# Editing a minibinder against a Chloroflexota protein

The starting design is a 78-residue minibinder that rests two helices and its C-terminal tail against the target, a mannosyl-glycoprotein endo-beta-N-acetylglucosamidase-like domain-containing protein from Chloroflexota. All structures and binding outcomes here are computed predictions, with no experimental measurement behind them.

Target sequence: MIIIFGLIIAWWLTTTTTAAFPFAQSYSVLGKPTISADFINRVLAHYHSPAAGKGQALYDDGVKYGIDPVYALAFFMHESSFGTTGVATATHSLGNIRYSEGYQNYEGYRKYGTWEEGFKDWYWLISDQYVRQWGLTTVDQIIPVYAPSSDNNDVVAYIQAVKNAVDTWRGGTVEIS

Starting design: DELRKLLNGDLTPEEKLFAQSAIRIAEKHGNLEAAVEFIKRVLSGDEKSLREHFEDFLAPIKKKKKDDGDDDEFDFIK

The predicted pose of the binder on its target:
């Protein structure tokens, strides 16, 4: 009984003691697609992604895993500029997922045979590990763990970039300003 | 209360966000003590990175990989 009340109080205090920003739309990654496969292809083409043309696969995995593909797109843009930077062209991973047992290892990252395999594994990681097992659903909750500064990330900038990309693409604009 | 005091300690903005996610994970798995230990270790300023502290935090918390039948307890940050 007391433990239950302590959890509720801690939740409320955490929510109310952070900076007083307006009612937070949570930027939860869960949900039905808010962008189309065709729109995803336009974004990938605009940014010259080597995964251009794979928008339907990216969309379909979002539906399958219950993750809005606009978030996959936003993570992939920030992580690898849609595969135009870093190790992504060698790994076929737009999300730069760290190596773990059972994968090919390329410089500490998971390596896939195709872009589609990389998409599926990213959705699996988010939907199963972050959402189902850990209960982390919003970009504010996921990104600190996904891309900590100890891995040379700027966590606050990452969160803001993802939110900006999501808002921009949901508004129908391809180019992030 | 103890978590509240620790969150108001000398944490950077990133460390505070990470700690809040660790608390959420610990709550879901019924082990808030693991989150307390994580935050204390981060505040101690020792040599371990935030990633290494998080890995130590996850040891008592099981995770499930997508691999068929694989039951490794590795918790990874992307």
């Amino acid at each position: 009984m007391i433990i239950i009340f302590g959890l509720i109080i801690a939740w409320w205090l955490t929510t109310t003691t952070t900076a007083a920003f307006p009612f937070a739309q949570s930027y939860s990654v869960l949900g039905k697609p808010t962008i189309s496969a065709d729109f995803i292809n336009r974004v990938l083409a605009h940014y010259h992604s080597p995964a251009a043309g794979k928008g339907q696969a990216l969309y379909d995995d979002g539906v399958k895993y219950g993750i809005d593909p606009v978030y996959a797109l936003a993570f992939f843009m920030h992580e690898s500029s849609f595969g135009t930077t870093g190790v992504a062209t060698a790994t076929h991973s737009l999300g730069n997922i760290r190596y773990s047992e059972g994968y090919q290892n390329y410089e500490g990252y998971r390596k896939y045979g195709t872009w589609e395999e990389g998409f599926k594994d990213w959705y699996w990681l988010i939907s199963d590990q972050y959402v189902r097992q850990w209960g982390l659903t919003t970009v504010d909750q996921i990104i600190p763990v996904y891309a900590p500064s100890s891995d040379n990330n700027d966590v606050v900038a990452y969160i803001q970039a993802v939110k900006n990309a999501v808002d921009t693409w949901r508004g129908g604009t391809v180019e992030i300003s | 209360d103890e978590l509240r005091k620790l969150l108001n300690g000398d944490l950077t903005p990133e460390e505070k966000l990470f700690a809040q996610s660790a608390i959420r994970i610990a709550e879901k798995h019924g082990n808030l003590e693991a989150a307390v230990e994580f935050i204390k270790r981060v505040l101690s300023g020792d040599e371990k990175s935030l990633r290494e502290h998080f890995e130590d935090f996850l040891a008592p918390i099981k995770k499930k990989k997508k691999d068929d039948g694989d039951d490794d307890e590795f918790d990874f940050i992307k």

Binder helix 2 runs from E14, beside target S149, past the target's nonpolar P144, V145, L136 and W134, to H29 at target Q133. Helix 4 brings F54 and L58 against target W134 and pairs R51 with target D151. The tail ends in K78, which forms a salt bridge with target E79. Each candidate is built on the baseline, the best design so far, and compared with it. All edits are to the binder.

1. L32Y/F74Y is disfavored by the calculation and is dropped. Position 32 has no stable target contact with either side chain, and tail position 74 only trades a glancing contact with target E101 for others with Q129 and Q133. The binder shifts, but these contacts do not explain the decline.

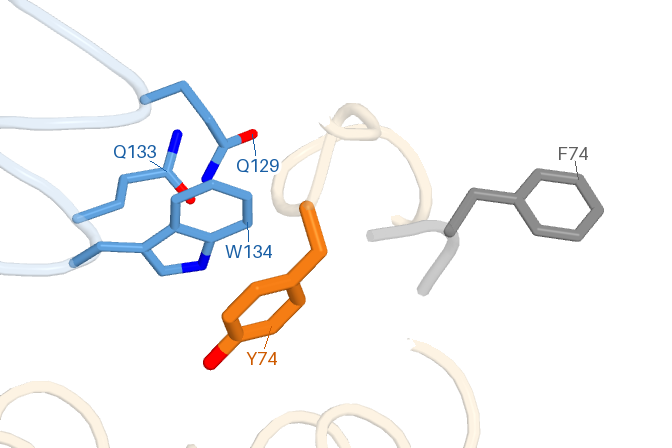
F74Y near target Q129, Q133 and W134, with the old binder overlaid on the new pose, the old side chain gray, the new one orange and target residues blue. Throughout, dashed lines are the polar contacts of just the one model drawn; some don't hold up in repeat predictions, and the text doesn't count them.

2. The calculation strongly disfavors R51Y/K65Y. Y51 lies against target P148 but cannot keep arginine's salt bridge to D151. Y65 gains packing and a hydrogen bond at target Q133, while the pose moves and binder F54 leaves target W134. Losing the charge pair may outweigh the new contacts.

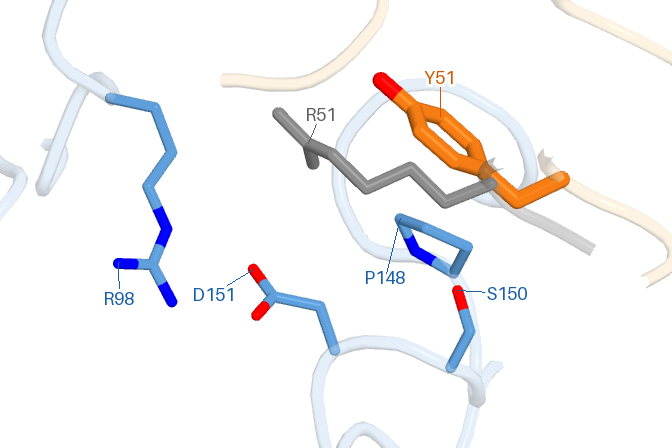
R51Y beside target R98, P148, S150 and D151.

3. E14F/R24E is heavily disfavored, and the model cannot place it reliably. E14 had hydrogen-bonded to target S149, which a phenyl ring cannot do. R24 had hydrogen-bonded to the backbone of target G135, whose carbonyl would suit a donor such as arginine better than a carboxylate. Either edit could be responsible.

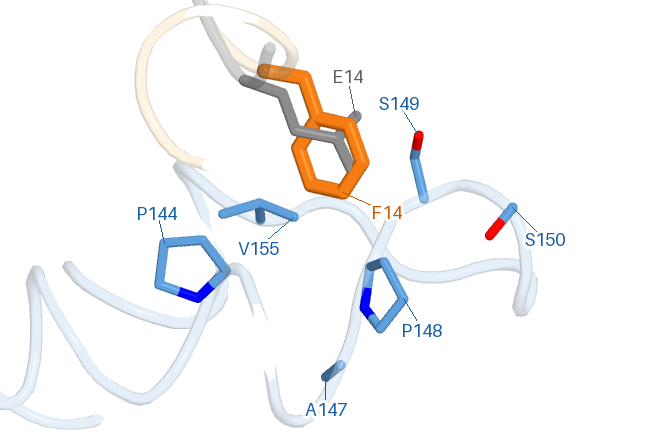
E14F overlaid on the earlier pose, near target P148, S149 and V155.

4. R4I/K63E is disfavored. Neither position, in helices 1 and 4, holds a contact with the target before or after. The pose shifts, and the contacts offer no reason for the result.

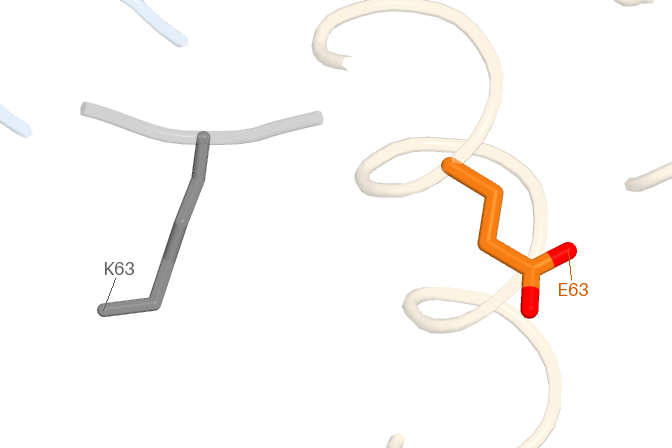
K63E, with the old binder overlaid on the new pose and no target residue near enough to draw.

5. For E14L/K66R/D75E, the calculation is strongly unfavorable. L14 still meets target V155 but gives up the hydrogen bonds to S149. E75 loses aspartate's packing against target W134, and position 66 stays clear of the target. In the shifted pose, binder F18 also leaves target V145. As with phenylalanine, a nonpolar residue may be a poor match for the polar loop beside position 14.

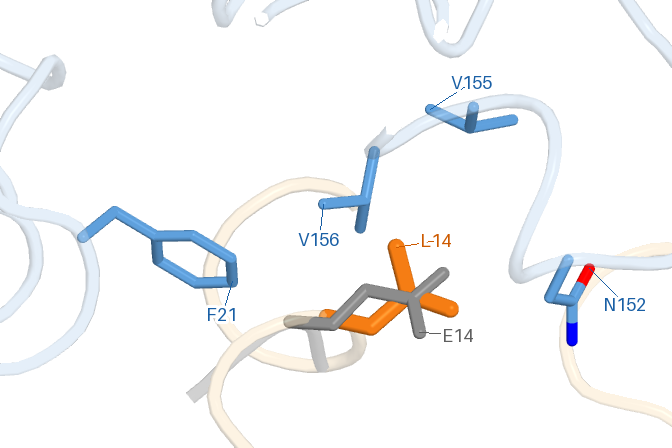
E14L near target N152, V155 and V156, with the old binder overlaid on the new pose.

6. E14D/F76Y is favored by the calculation and becomes the baseline. Where F76 only grazed the target, Y76 lies against target R110, L125 and Q129. The shorter D14 keeps its packing with target S149 and V155, but loses the hydrogen bonds and sits near the like-charged D154. Those hydrogen bonds therefore seem dispensable. Better tail packing is a plausible source of the gain, though the edits are not separated.

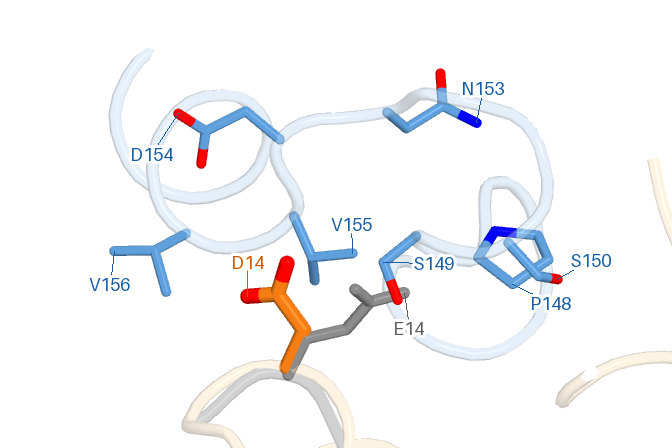
E14D beside target S149, D154 and V155.

7. F18P/F74L is disfavored by a wide margin. In the baseline, F18 covers target P144, V145 and P148, whereas P18 reaches only P144, and proline also tends to disrupt a helix. F74 now packs against target Q129 and W134, and L74 keeps neither contact. Both edits leave less of the target's surface covered.

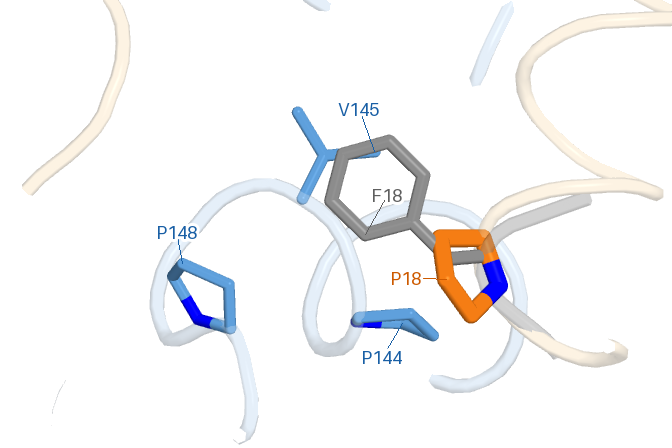
F18P against target P144, V145 and P148.

8. The calculation also strongly disfavors F54V/F74A. V54 no longer reaches target W134 and V145, and A74 leaves Q129 and W134 to brush S100. Binder Y76 moves onto target W134, apparently without making up for the two missing rings.

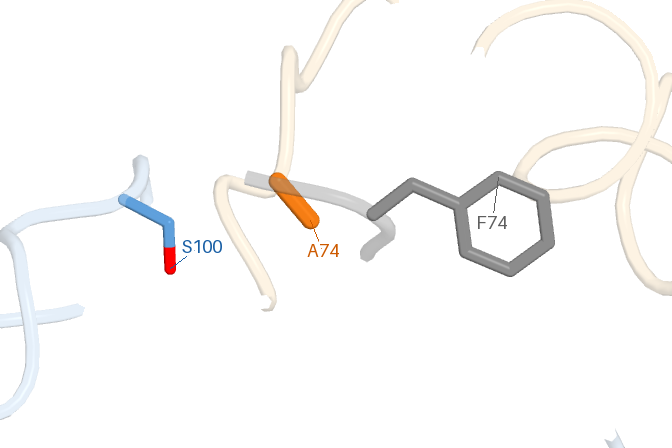
F74A near target S100, with the old binder overlaid on the new pose.

9. S21E/R51Q/Y76I is sharply disfavored and yields no dependable pose. The small S21 had fitted against target L136 and hydrogen-bonded to the backbone of Q141, where glutamate may be too large. Q51 lacks the charge to pair with target D151, and I76 removes the ring that lay on R110, L125 and Q129. The three effects cannot be told apart.

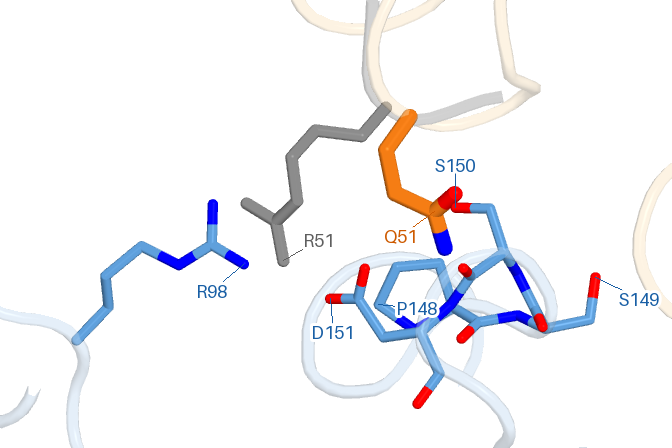
R51Q overlaid on the earlier pose, near target R98, S150 and D151.

10. The calculation favors F18M/K78N, and both edits are carried forward. Flexible, nonpolar M18 covers the same target P144, V145 and P148 as phenylalanine did. N78 gives up the salt bridge to target E79, but packs against I97 and Y146 and hydrogen-bonds to Y146 and the backbone of R98. A short amide may fit this site better than lysine. Binder Y76 leaves target L125 and Q129, and binder F54 leaves target W134, so those contacts appear not to be essential.

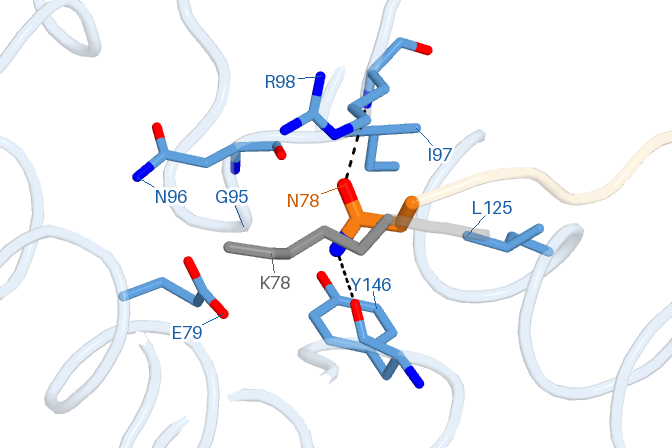
K78N among target E79, I97, R98 and Y146.

11. I25H/D75Y/Y76W is strongly disfavored, with no trustworthy placement on the target. Histidine puts a polar ring where I25 sat against target W134 and L136. Y76, which by now hydrogen-bonds to the backbone of target V145, loses its hydroxyl, and the lightly engaged D75 becomes much bulkier. A polarity mismatch and crowding in the tail are both possible.

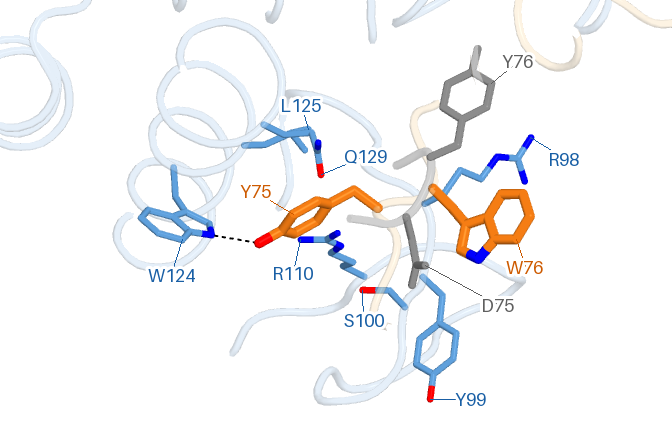
D75Y and Y76W near target R98, R110, L125 and Q129.

12. A59K/D67E/I77V is favored and replaces the baseline. Positions 59 and 67 in helix 4 make no lasting target contact in either form. I77 had lain against target L125 and Q129, with a backbone hydrogen bond to Y130. V77 packs against target R98 and R110 instead, and binder N78 takes over the bond to Y130. The reseated tail may account for the gain, although indirect effects of the helix edits cannot be excluded.

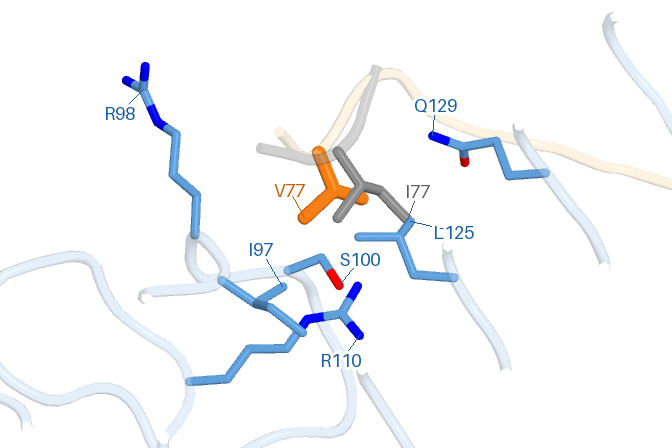
I77V among target R98, R110, L125 and Q129.

13. D14E/S49T is neither favored nor disfavored, so the baseline stands. E14 regains its hydrogen bonds to target S149, while T49 loses a faint contact with S150 and binder R51 loses its backbone hydrogen bond to that residue. Either acid seems acceptable at position 14.

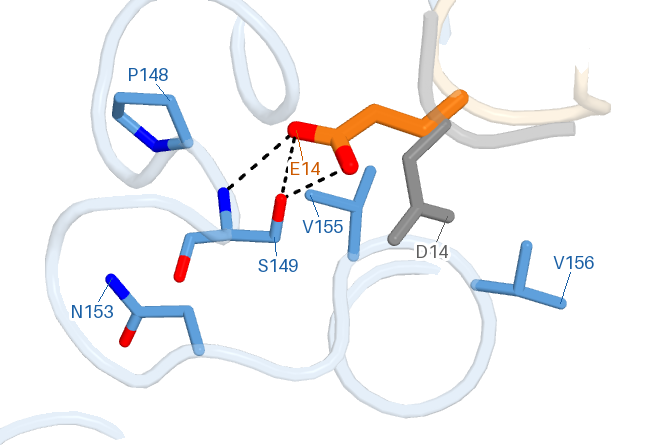
D14E beside target S149, N153 and V155.

14. The calculation heavily disfavors M18A/R24K/E73I. A18 only skims target P144, uncovering the patch that methionine filled. K24 keeps its packing with target L136 and Q141 but loses the hydrogen bond to G135. I73 loses a backbone hydrogen bond to target Q133, and binder D72 and F74 come away from target R132 and W134. The result fits a need for bulk at position 18 without isolating it.

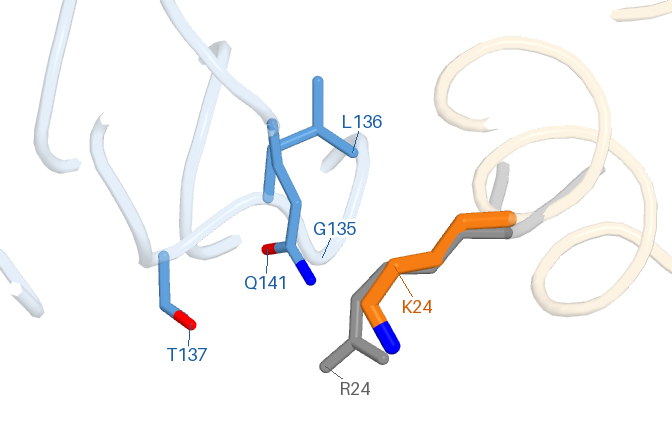
R24K beside target G135, L136 and Q141.

15. L50Q/D72S is disfavored by a large margin. Q50 turns a marginal contact into a hydrogen bond with target S149, but neutral S72 cannot keep the salt bridge to R132. Binder M18 and Y76 also lose contacts with target V145. The charge pair may help hold the tail in place.

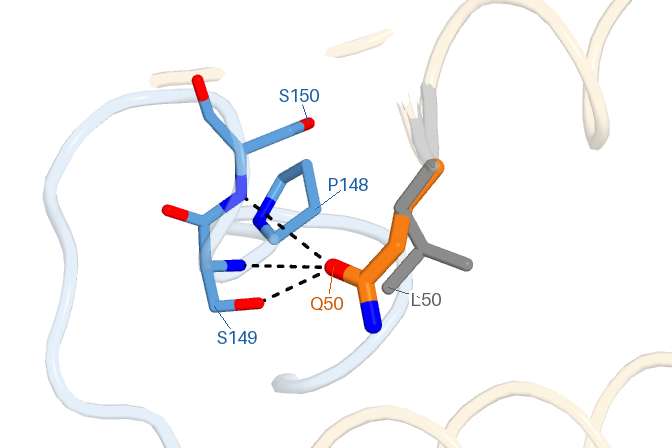
L50Q near target P148, S149 and S150.

16. L17R/L58M is strongly disfavored. R17 still packs against target P144 and M58 against W134, so the local contacts explain little. Farther away, binder V77 leaves target R98, and binder N78 loses its bond to target Y130. Placing a charge against the nonpolar proline may carry a cost.

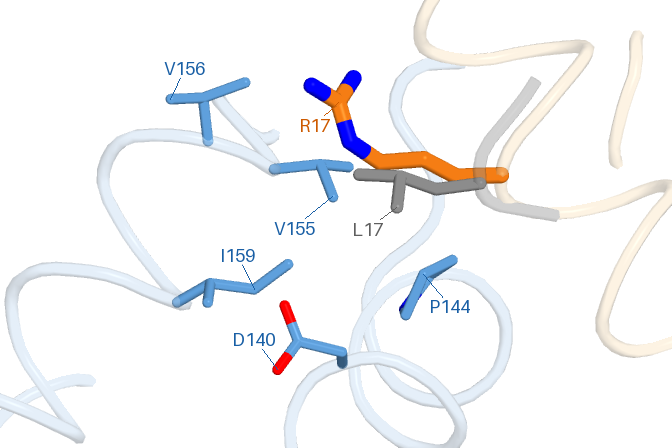
L17R near target D140, P144, V155 and I159.

The best design overall is candidate 12, which carries E14D/F18M/A59K/D67E/F76Y/I77V/K78N. The calculation strongly favors it over the starting design and models its interface with confidence.

Final design: DELRKLLNGDLTPDEKLMAQSAIRIAEKHGNLEAAVEFIKRVLSGDEKSLREHFEDFLKPIKKKKKEDGDDDEFDYVN

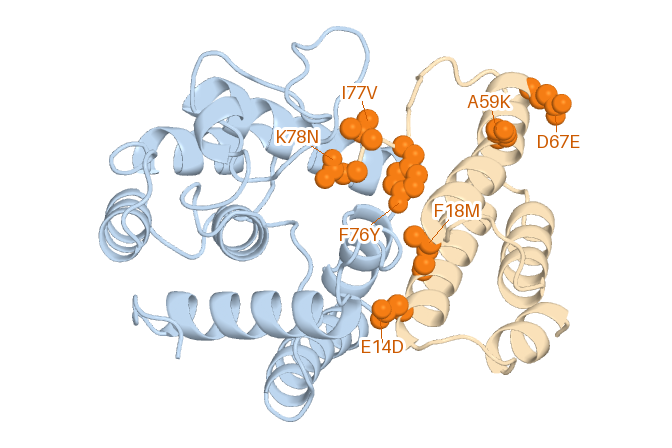
The final complex, with the target pale blue, the binder pale orange and side chains that differ from the start as orange spheres.

## What the predictions favor

Every candidate combines edits, so preferences at single positions are inferences. At the center, the predictions favor nonpolar cover for target W134, L136, P144, V145 and P148. The binder supplies it with leucine at 17 and 58, methionine or phenylalanine at 18, isoleucine at 25 and phenylalanine at 54 and 74.

Around this center, they favor an acid at binder position 14 near target S149, a small serine at 21 by target Q141, and arginine at 24 for the target G135 backbone. They also favor keeping the salt bridges from binder R51 to target D151 and from binder D72 to target R132. The preferred tail ends in Y76, V77 and N78, which together meet target V145, R98, R110 and Y146.

The changes to avoid, by these predictions, are shrinking binder residues 18, 54 or 74, putting polar or charged groups at 17 or 25, making 14 hydrophobic, and neutralizing 51 or 72. A new hydrogen bond alone is a poor guide, since several disfavored candidates gain one.